Client: What is the target, and where does the binder sit?

Consultant: It is a YbjN domain-containing protein from Acinetobacter, possibly just one domain of it. The binder, a nanobody, sits on a set of strands, their connecting loops and a neighboring helical stretch. All structures and outcomes here are computed predictions, with nothing measured.

Client: These are the sequences, each numbered sequentially, without an antibody numbering scheme.

Target: MLYDEQQVNLTALVNVLKNAFFNVSDIEEDRFRVIVDEFPIFIKFDTEKKRIQLSSLDRVKEHTPSLYLELLEAVNTSNRSLINVHSSVEMYEGFIFLHVEQDISYSKGLIIEQFVELLRLFDKITVAVYRSYIEPVINKN

Starting nanobody: QVQLQESGGGLVQAGGSLRLSCAASGSGFRFYNAGWYRQAPGKQREFVAISARFGLDYAGSVKGRFTISRDNAKNTVYLQMNSLEPEDTAVYYCNVFKYRLFYWGQGTQVTVSA

This is the structural model for those sequences.
Amino acid sequence: MLYDEQQVNLTALVNVLKNAFFNVSDIEEDRFRVIVDEFPIFIKFDTEKKRIQLSSLDRVKEHTPSLYLELLEAVNTSNRSLINVHSSVEMYEGFIFLHVEQDISYSKGLIIEQFVELLRLFDKITVAVYRSYIEPVINKN
Amino acid sequence: QVQLQESGGGLVQAGGSLRLSCAASGSGFRFYNAGWYRQAPGKQREFVAISARFGLDYAGSVKGRFTISRDNAKNTVYLQMNSLEPEDTAVYYCNVFKYRLFYWGQGTQVTVSA
């Protein structure tokens, strides 16, 4: 089903996802949370640029300077190898977190079935980033 | 917006066990990045245990004695503490990490007597 640009809004996507039997929660003015395979993905709207951002933010390991440097190199390698997602490491309260994000444009409309497929794929890509690029570094240290 | 309440603390003899609970108001999935920290008098708050998407982790001093778990239906995270020692005496805090912010509970006192 094709939504034109004006049909794409936060309430519409929340309803789409609920009707597809996703658990949707933490609904705010410009964002909400959806559970995919037991884990949260955050969805945020940029209505000025007509973009939907998917993101995940997951705790990895306690920070040390050497581990952080290795993980920076790992996400750089991941970003060179994967298409349409961006990975980074961030530090909060002494822990390193993996951040993965993807932007989806709706400026010319949105095909709902493709959006749901991209959401499921984003979750699999997040796991693949961790398993392929993060976990090997963690296991060596 | 997230409110956390710890419970289950108290006085216990060395070698004993306690189970701490942390209940959150709101979503049943808020504990995917949840943890336990503790602070003894005159010391810095220290990491105890964490439950995250890609696994569980523990401070070296509690590994093998403490177990973190969660019940998403009750929106609650637990810390099972076995083989308690006097050095485990502290105020225990649960936290959750939500969208780049940590939310902390008020803490529950655990006192382990010799």

Mutations are always in the binder, and each variant is compared with the parent, the best design so far. What does R100Y in CDR3 do?

Consultant: It ranks lower. The arginine lies against target L57 and Y92, forms a salt bridge with E90 and hydrogen bonds to Y92 and H99. Tyrosine keeps only the L57 contact. A rigid, neutral ring probably suits this partly acidic spot less well than a flexible, positive chain.

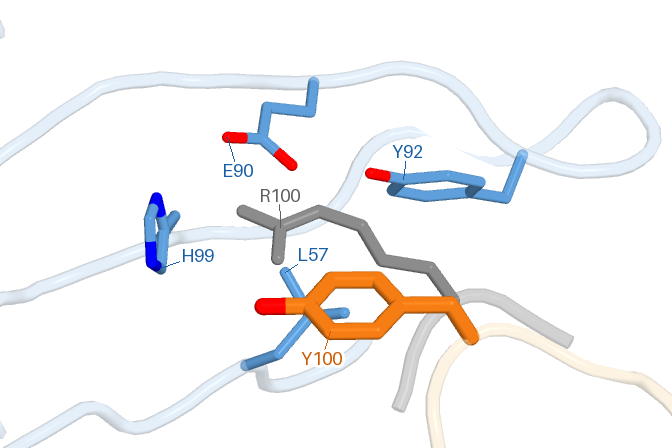
R100Y near target L57, E90, Y92 and H99, with the old side chain gray, the new one orange and target residues blue. These views use one predicted model apiece and draw its polar contacts as dashes; the text follows the consensus of the predictions, so the two can differ.

Client: And F29A, in CDR1?

Consultant: The rank is about the same. Phenylalanine rests on target N23 and I35, while alanine has no lasting contact, so the ring seems dispensable. The parent stays.

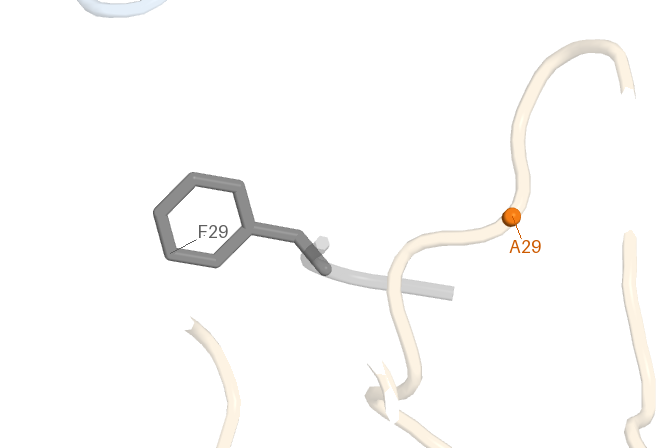
F29A, with the old binder laid onto the new pose and no target residue close enough to draw.

Client: What about Y32N, in the same loop?

Consultant: The predicted effect is neutral. Tyrosine covers target E38, F39 and P40 and hydrogen bonds to the E38 backbone. Asparagine trades all that for a hydrogen bond to target R33, which may compensate.

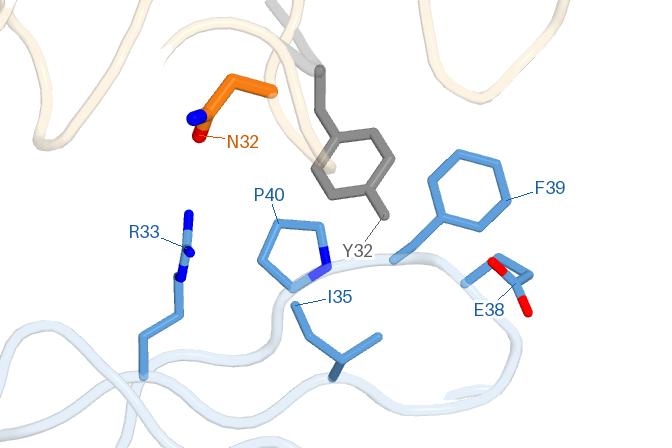
Y32N with target R33, I35, E38, F39 and P40.

Client: How does F29A+K98N fare?

Consultant: It ranks higher and becomes the parent. In CDR3, the lysine's salt bridge to target D26 gives way to an asparagine hydrogen bond, plus packing against target F42. The binder's G28 backbone also bonds to target R33. Since F29A alone is neutral, K98N probably makes the difference, at least alongside A29. A neutral amide may fit between acidic D26 and basic R33 more comfortably than a positive charge.

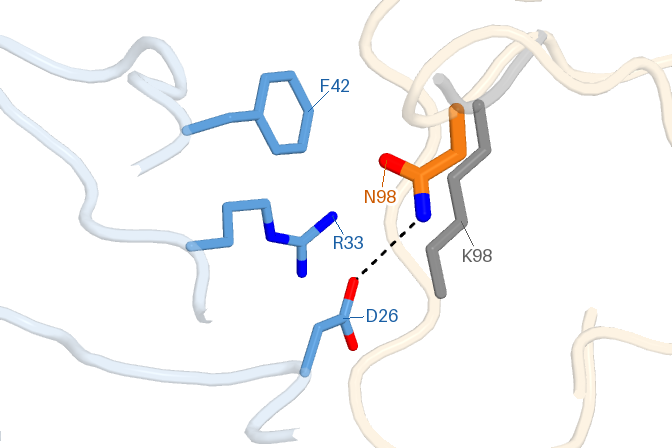
K98N with target D26, R33 and F42.

Client: What happens with R30N in CDR1?

Consultant: The score hardly moves. In this parent the arginine only grazes target N23 and R33, and asparagine just brushes R33, so there is little to lose or gain.

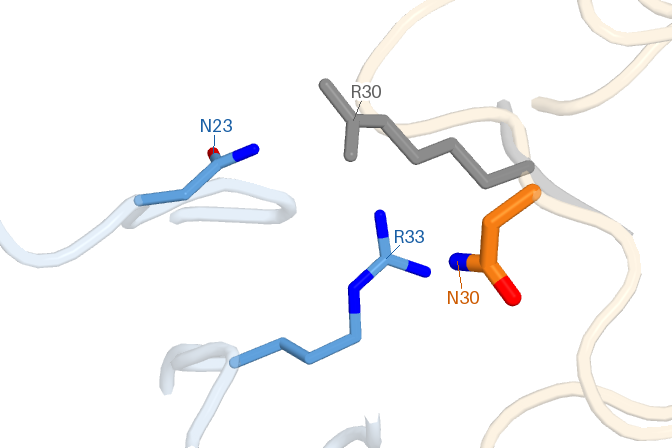
R30N with target N23 and R33.

Client: And A52G, in CDR2?

Consultant: The predicted effect is positive, and it is carried forward. Alanine presses on target R59, whereas glycine only skims target F39. Binder R53 gains contact with target V127, although binder N33 loses backbone hydrogen bonds involving target L57 and R59. The contacts alone don't explain the gain; glycine may let the loop settle more easily against the helix.

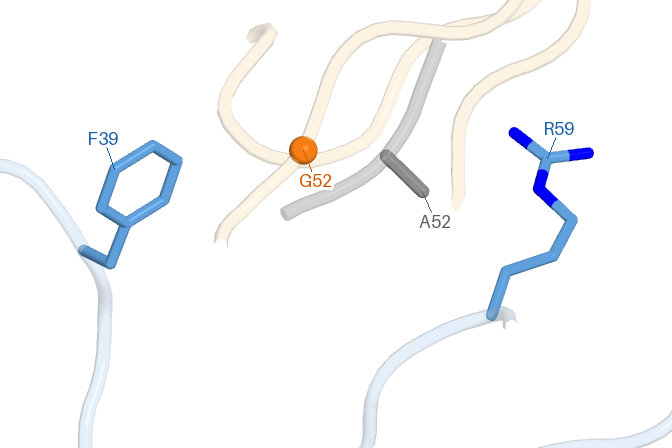
A52G with target F39 and R59.

Client: What if that position then takes G52R?

Consultant: That variant is inferior by the score. Arginine adds a hydrogen bond to the backbone of target R59, but also brings bulk and positive charge beside that basic residue. With glycine ahead of both alanine and arginine, the position seems to favor minimal size or a flexible backbone.

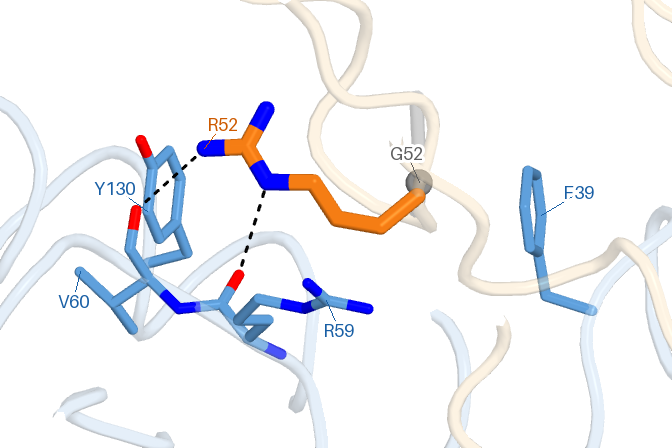
G52R with target F39, R59, V60 and Y130.

Client: How about Y32V?

Consultant: It ranks level with the parent, which stays. Tyrosine now spreads over target I35, E38, F39 and P40, while valine reaches only P40. Elsewhere, binder N72 gains a hydrogen bond to target E38. Again, the broad aromatic contact looks replaceable.

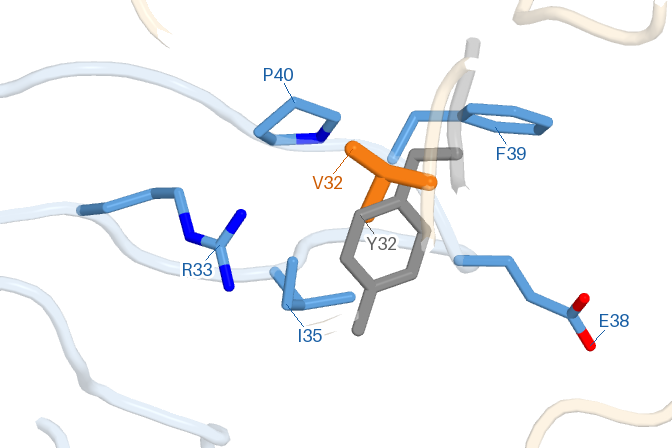
Y32V with target R33, I35, E38, F39 and P40.

Client: What does F54I do in CDR2?

Consultant: It ranks far lower. Phenylalanine sits against target D58, L98, T126 and Y130, between strands and helix, and its backbone hydrogen bonds to target R131. Isoleucine touches just V127 and Y130 on the helix. Both side chains are hydrophobic, so the likely difference is shape: the flat ring spans a space that the shorter, branched chain cannot.

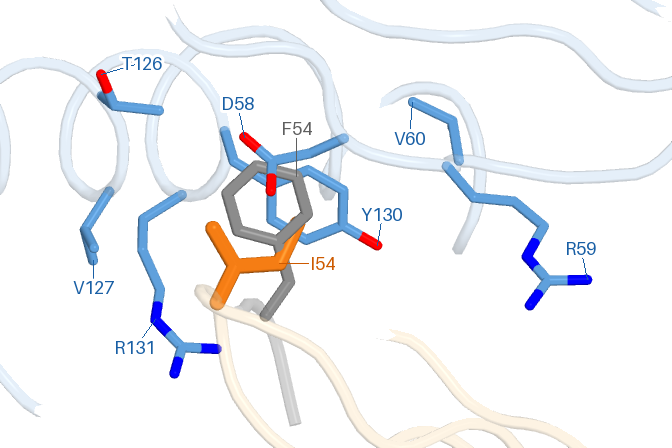
F54I with target D58, T126, V127, Y130 and R131.

Client: And R30L?

Consultant: There is no real change in rank. Leucine removes a positive charge from near target R33 but scarcely touches that residue. Any repulsion relieved appears too small to matter.

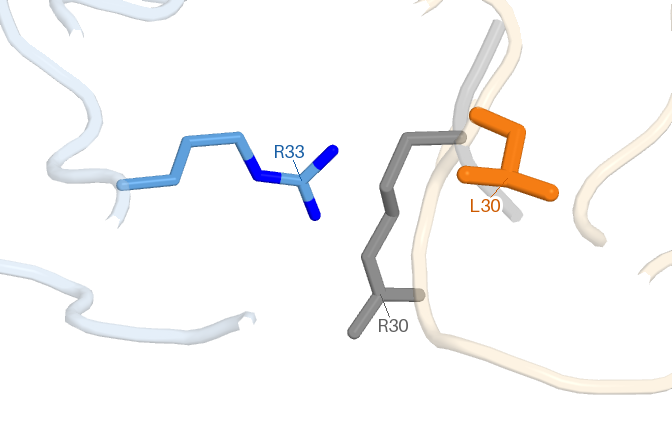
R30L with target R33.

Client: What about F31P+Y32S, both in CDR1?

Consultant: The pair is superior by the score and becomes the parent. F31 has no stable contact, and proline only brushes target R33, F39 and P40. Serine gives up the tyrosine's packing and hydrogen bonds to the backbone of target L57. Nearby, binder S27 bonds to target D26, while binder R30 bonds through its backbone to target R33 and leans on I35. Proline restricts a backbone and serine frees space, so the loop may seat better, but neither mutation can be credited alone.

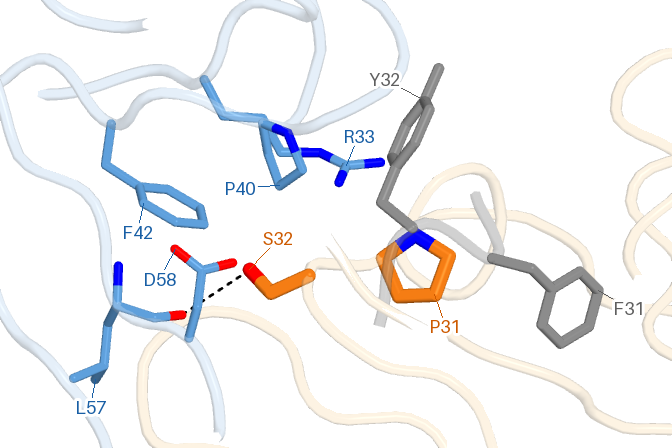
F31P+Y32S near target R33, P40, F42, L57 and D58, with the old binder laid onto the new pose.

Client: How does N33K, next along that loop, compare?

Consultant: Its predicted effect is negative. Asparagine lies against target R59 and bonds to its backbone. Lysine instead reaches target F39 and P40, the L57 backbone and D58, where it forms a salt bridge. However, binder A29 and R30 lose their backbone bonds to target R33, and binder S32 loses its bond to target L57. The long chain may win its contacts by displacing the loop.

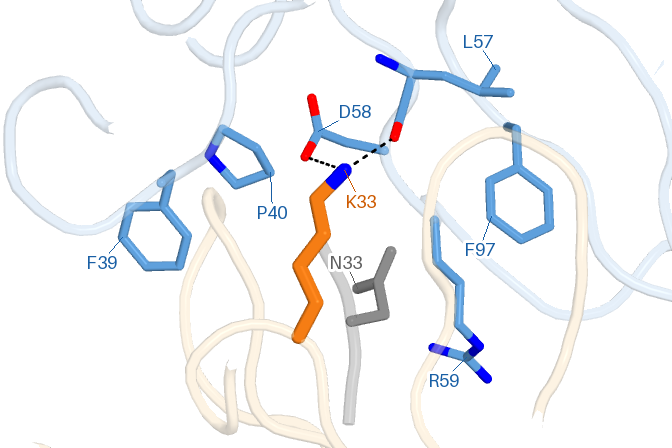
N33K with target F39, P40, L57, D58 and R59.

Client: And F97G+Y99G in CDR3?

Consultant: This variant ranks lower. Binder F97 nestles against target L57, Y92 and the target's own F97, while binder Y99 rests on target F42. The glycines leave almost none of this. Lost hydrophobic packing and a looser loop are plausible causes, though the share of each mutation is unknown.

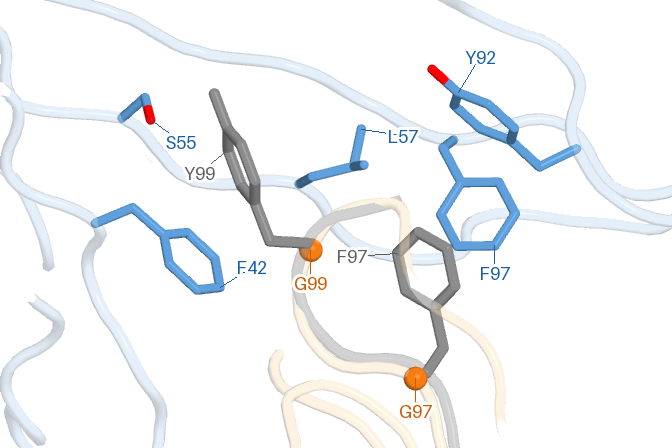
F97G+Y99G with target F42, S55, L57, Y92 and F97.

Client: What about R100K?

Consultant: It is about equal by the score, so arginine stays. Lysine keeps the packing on target L57 and Y92 without the E90 salt bridge or the Y92 hydrogen bond. Those bonds therefore look optional. Set beside the tyrosine result, this suggests that a long, flexible, positive chain is what counts.

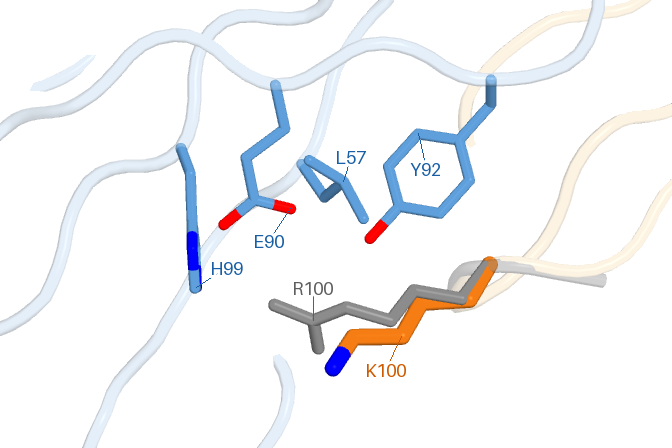
R100K with target L57, E90, Y92 and H99.

Client: What comes of D57E+F102I?

Consultant: The predicted effect is negative. In CDR2, glutamate preserves the aspartate's salt bridge with target K61. In CDR3, phenylalanine contacts target Y92, E93 and F97, whereas isoleucine meets E93 and F95. Leaving Y92 and F97 may be costly, but CDR1 also loses bonds, and the two mutations cannot be separated.

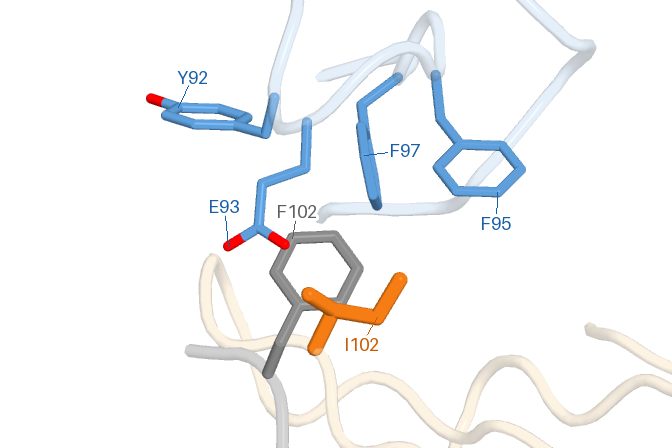
F102I with target Y92, E93, F95 and F97.

Client: And S32I+N98E?

Consultant: It is inferior to the parent by the score. Isoleucine exchanges the serine's bond to the target L57 backbone for packing on F39 and P40. Asparagine bonds to both target D26 and R33; glutamate makes a salt bridge with R33 but puts a negative charge beside D26. Binder S27, A29 and R30 also lose hydrogen bonds. Repulsion, a shifted CDR1 or both could be responsible.

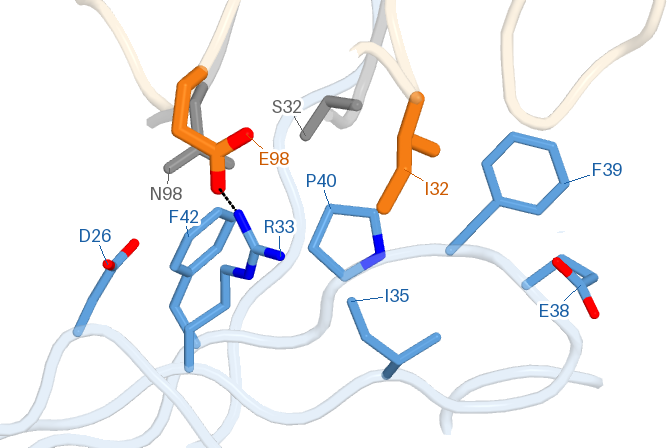
S32I+N98E with target D26, R33, F39, P40 and F42.

Client: How does N33G do?

Consultant: The rank is essentially unchanged, and the parent stays. Glycine drops the asparagine's contacts with target R59, but binder F97 picks up R59, and binder Y99 gains target L57 and H99. This position seems to tolerate losing its side chain better than gaining a long, charged one.

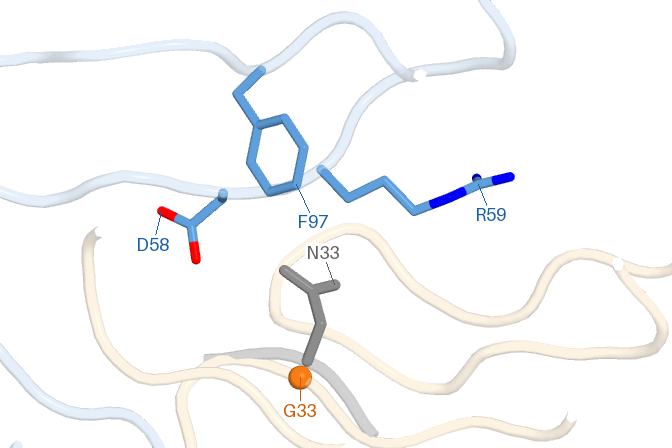
N33G with target D58, R59 and F97.

Client: What about R30Y+P31W?

Consultant: It ranks lower. Tyrosine keeps the contact with target I35 but loses the arginine's salt bridge to E38 and backbone bond to R33. Proline's light touch is gone, and tryptophan finds no steady partner. Binder A29 and S32 lose hydrogen bonds too. The bulky pair may unsettle the loop, though either mutation could dominate.

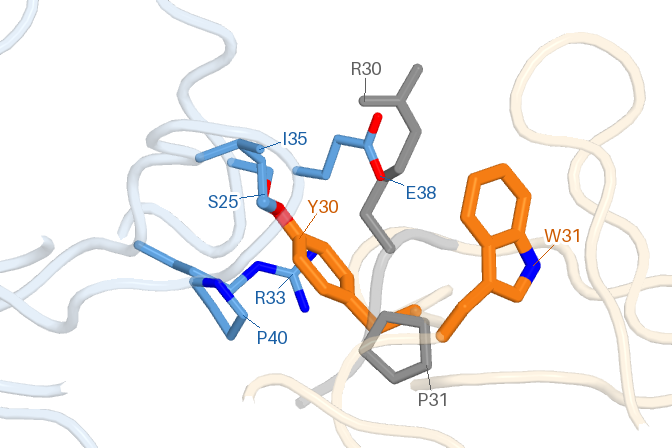
R30Y+P31W with target S25, R33, I35, E38 and P40.

Client: Which design is best overall?

Consultant: The one carrying F29A+F31P+Y32S+A52G+K98N. It ranks far higher than the start, and its interface is predicted with confidence.

Final nanobody: QVQLQESGGGLVQAGGSLRLSCAASGSGARPSNAGWYRQAPGKQREFVAISGRFGLDYAGSVKGRFTISRDNAKNTVYLQMNSLEPEDTAVYYCNVFNYRLFYWGQGTQVTVSA

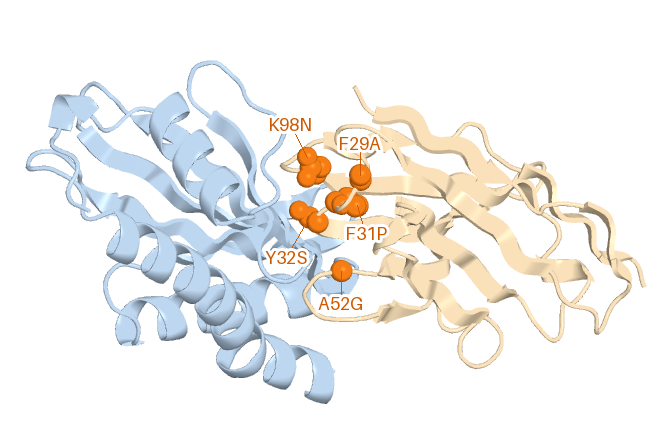
The final complex, with the target pale blue, the binder pale orange and side chains that differ from the start as orange spheres.

Client: So what does this target want from a binder?

Consultant: In CDR2, the predictions favor an aromatic ring at 54, against target D58, L98, T126 and Y130, with glycine at 52. Binder R53 forms salt bridges with target D58 and D123, though no variant tests it.

In CDR3, they favor a neutral amide at 98, between target D26 and R33, and arginine or lysine at 100, against target L57 and Y92. Rings at 97, 99 and 102 cover target F42, L57, Y92 and F97, and look worth keeping, although the evidence comes from paired mutations.

In CDR1, they favor proline at 31 together with serine at 32, in a loop that hydrogen bonds to target D26, R33 and the L57 backbone. Alanine suffices at 29, and asparagine or glycine serves at 33.

They disfavor isoleucine at 54 most strongly, and also arginine at 52, lysine at 33 and tyrosine at 100. Glutamate at 98 and bulky rings at both 30 and 31 are suspect, on paired evidence only. Here, a new salt bridge or hydrogen bond is no guarantee of better predicted binding.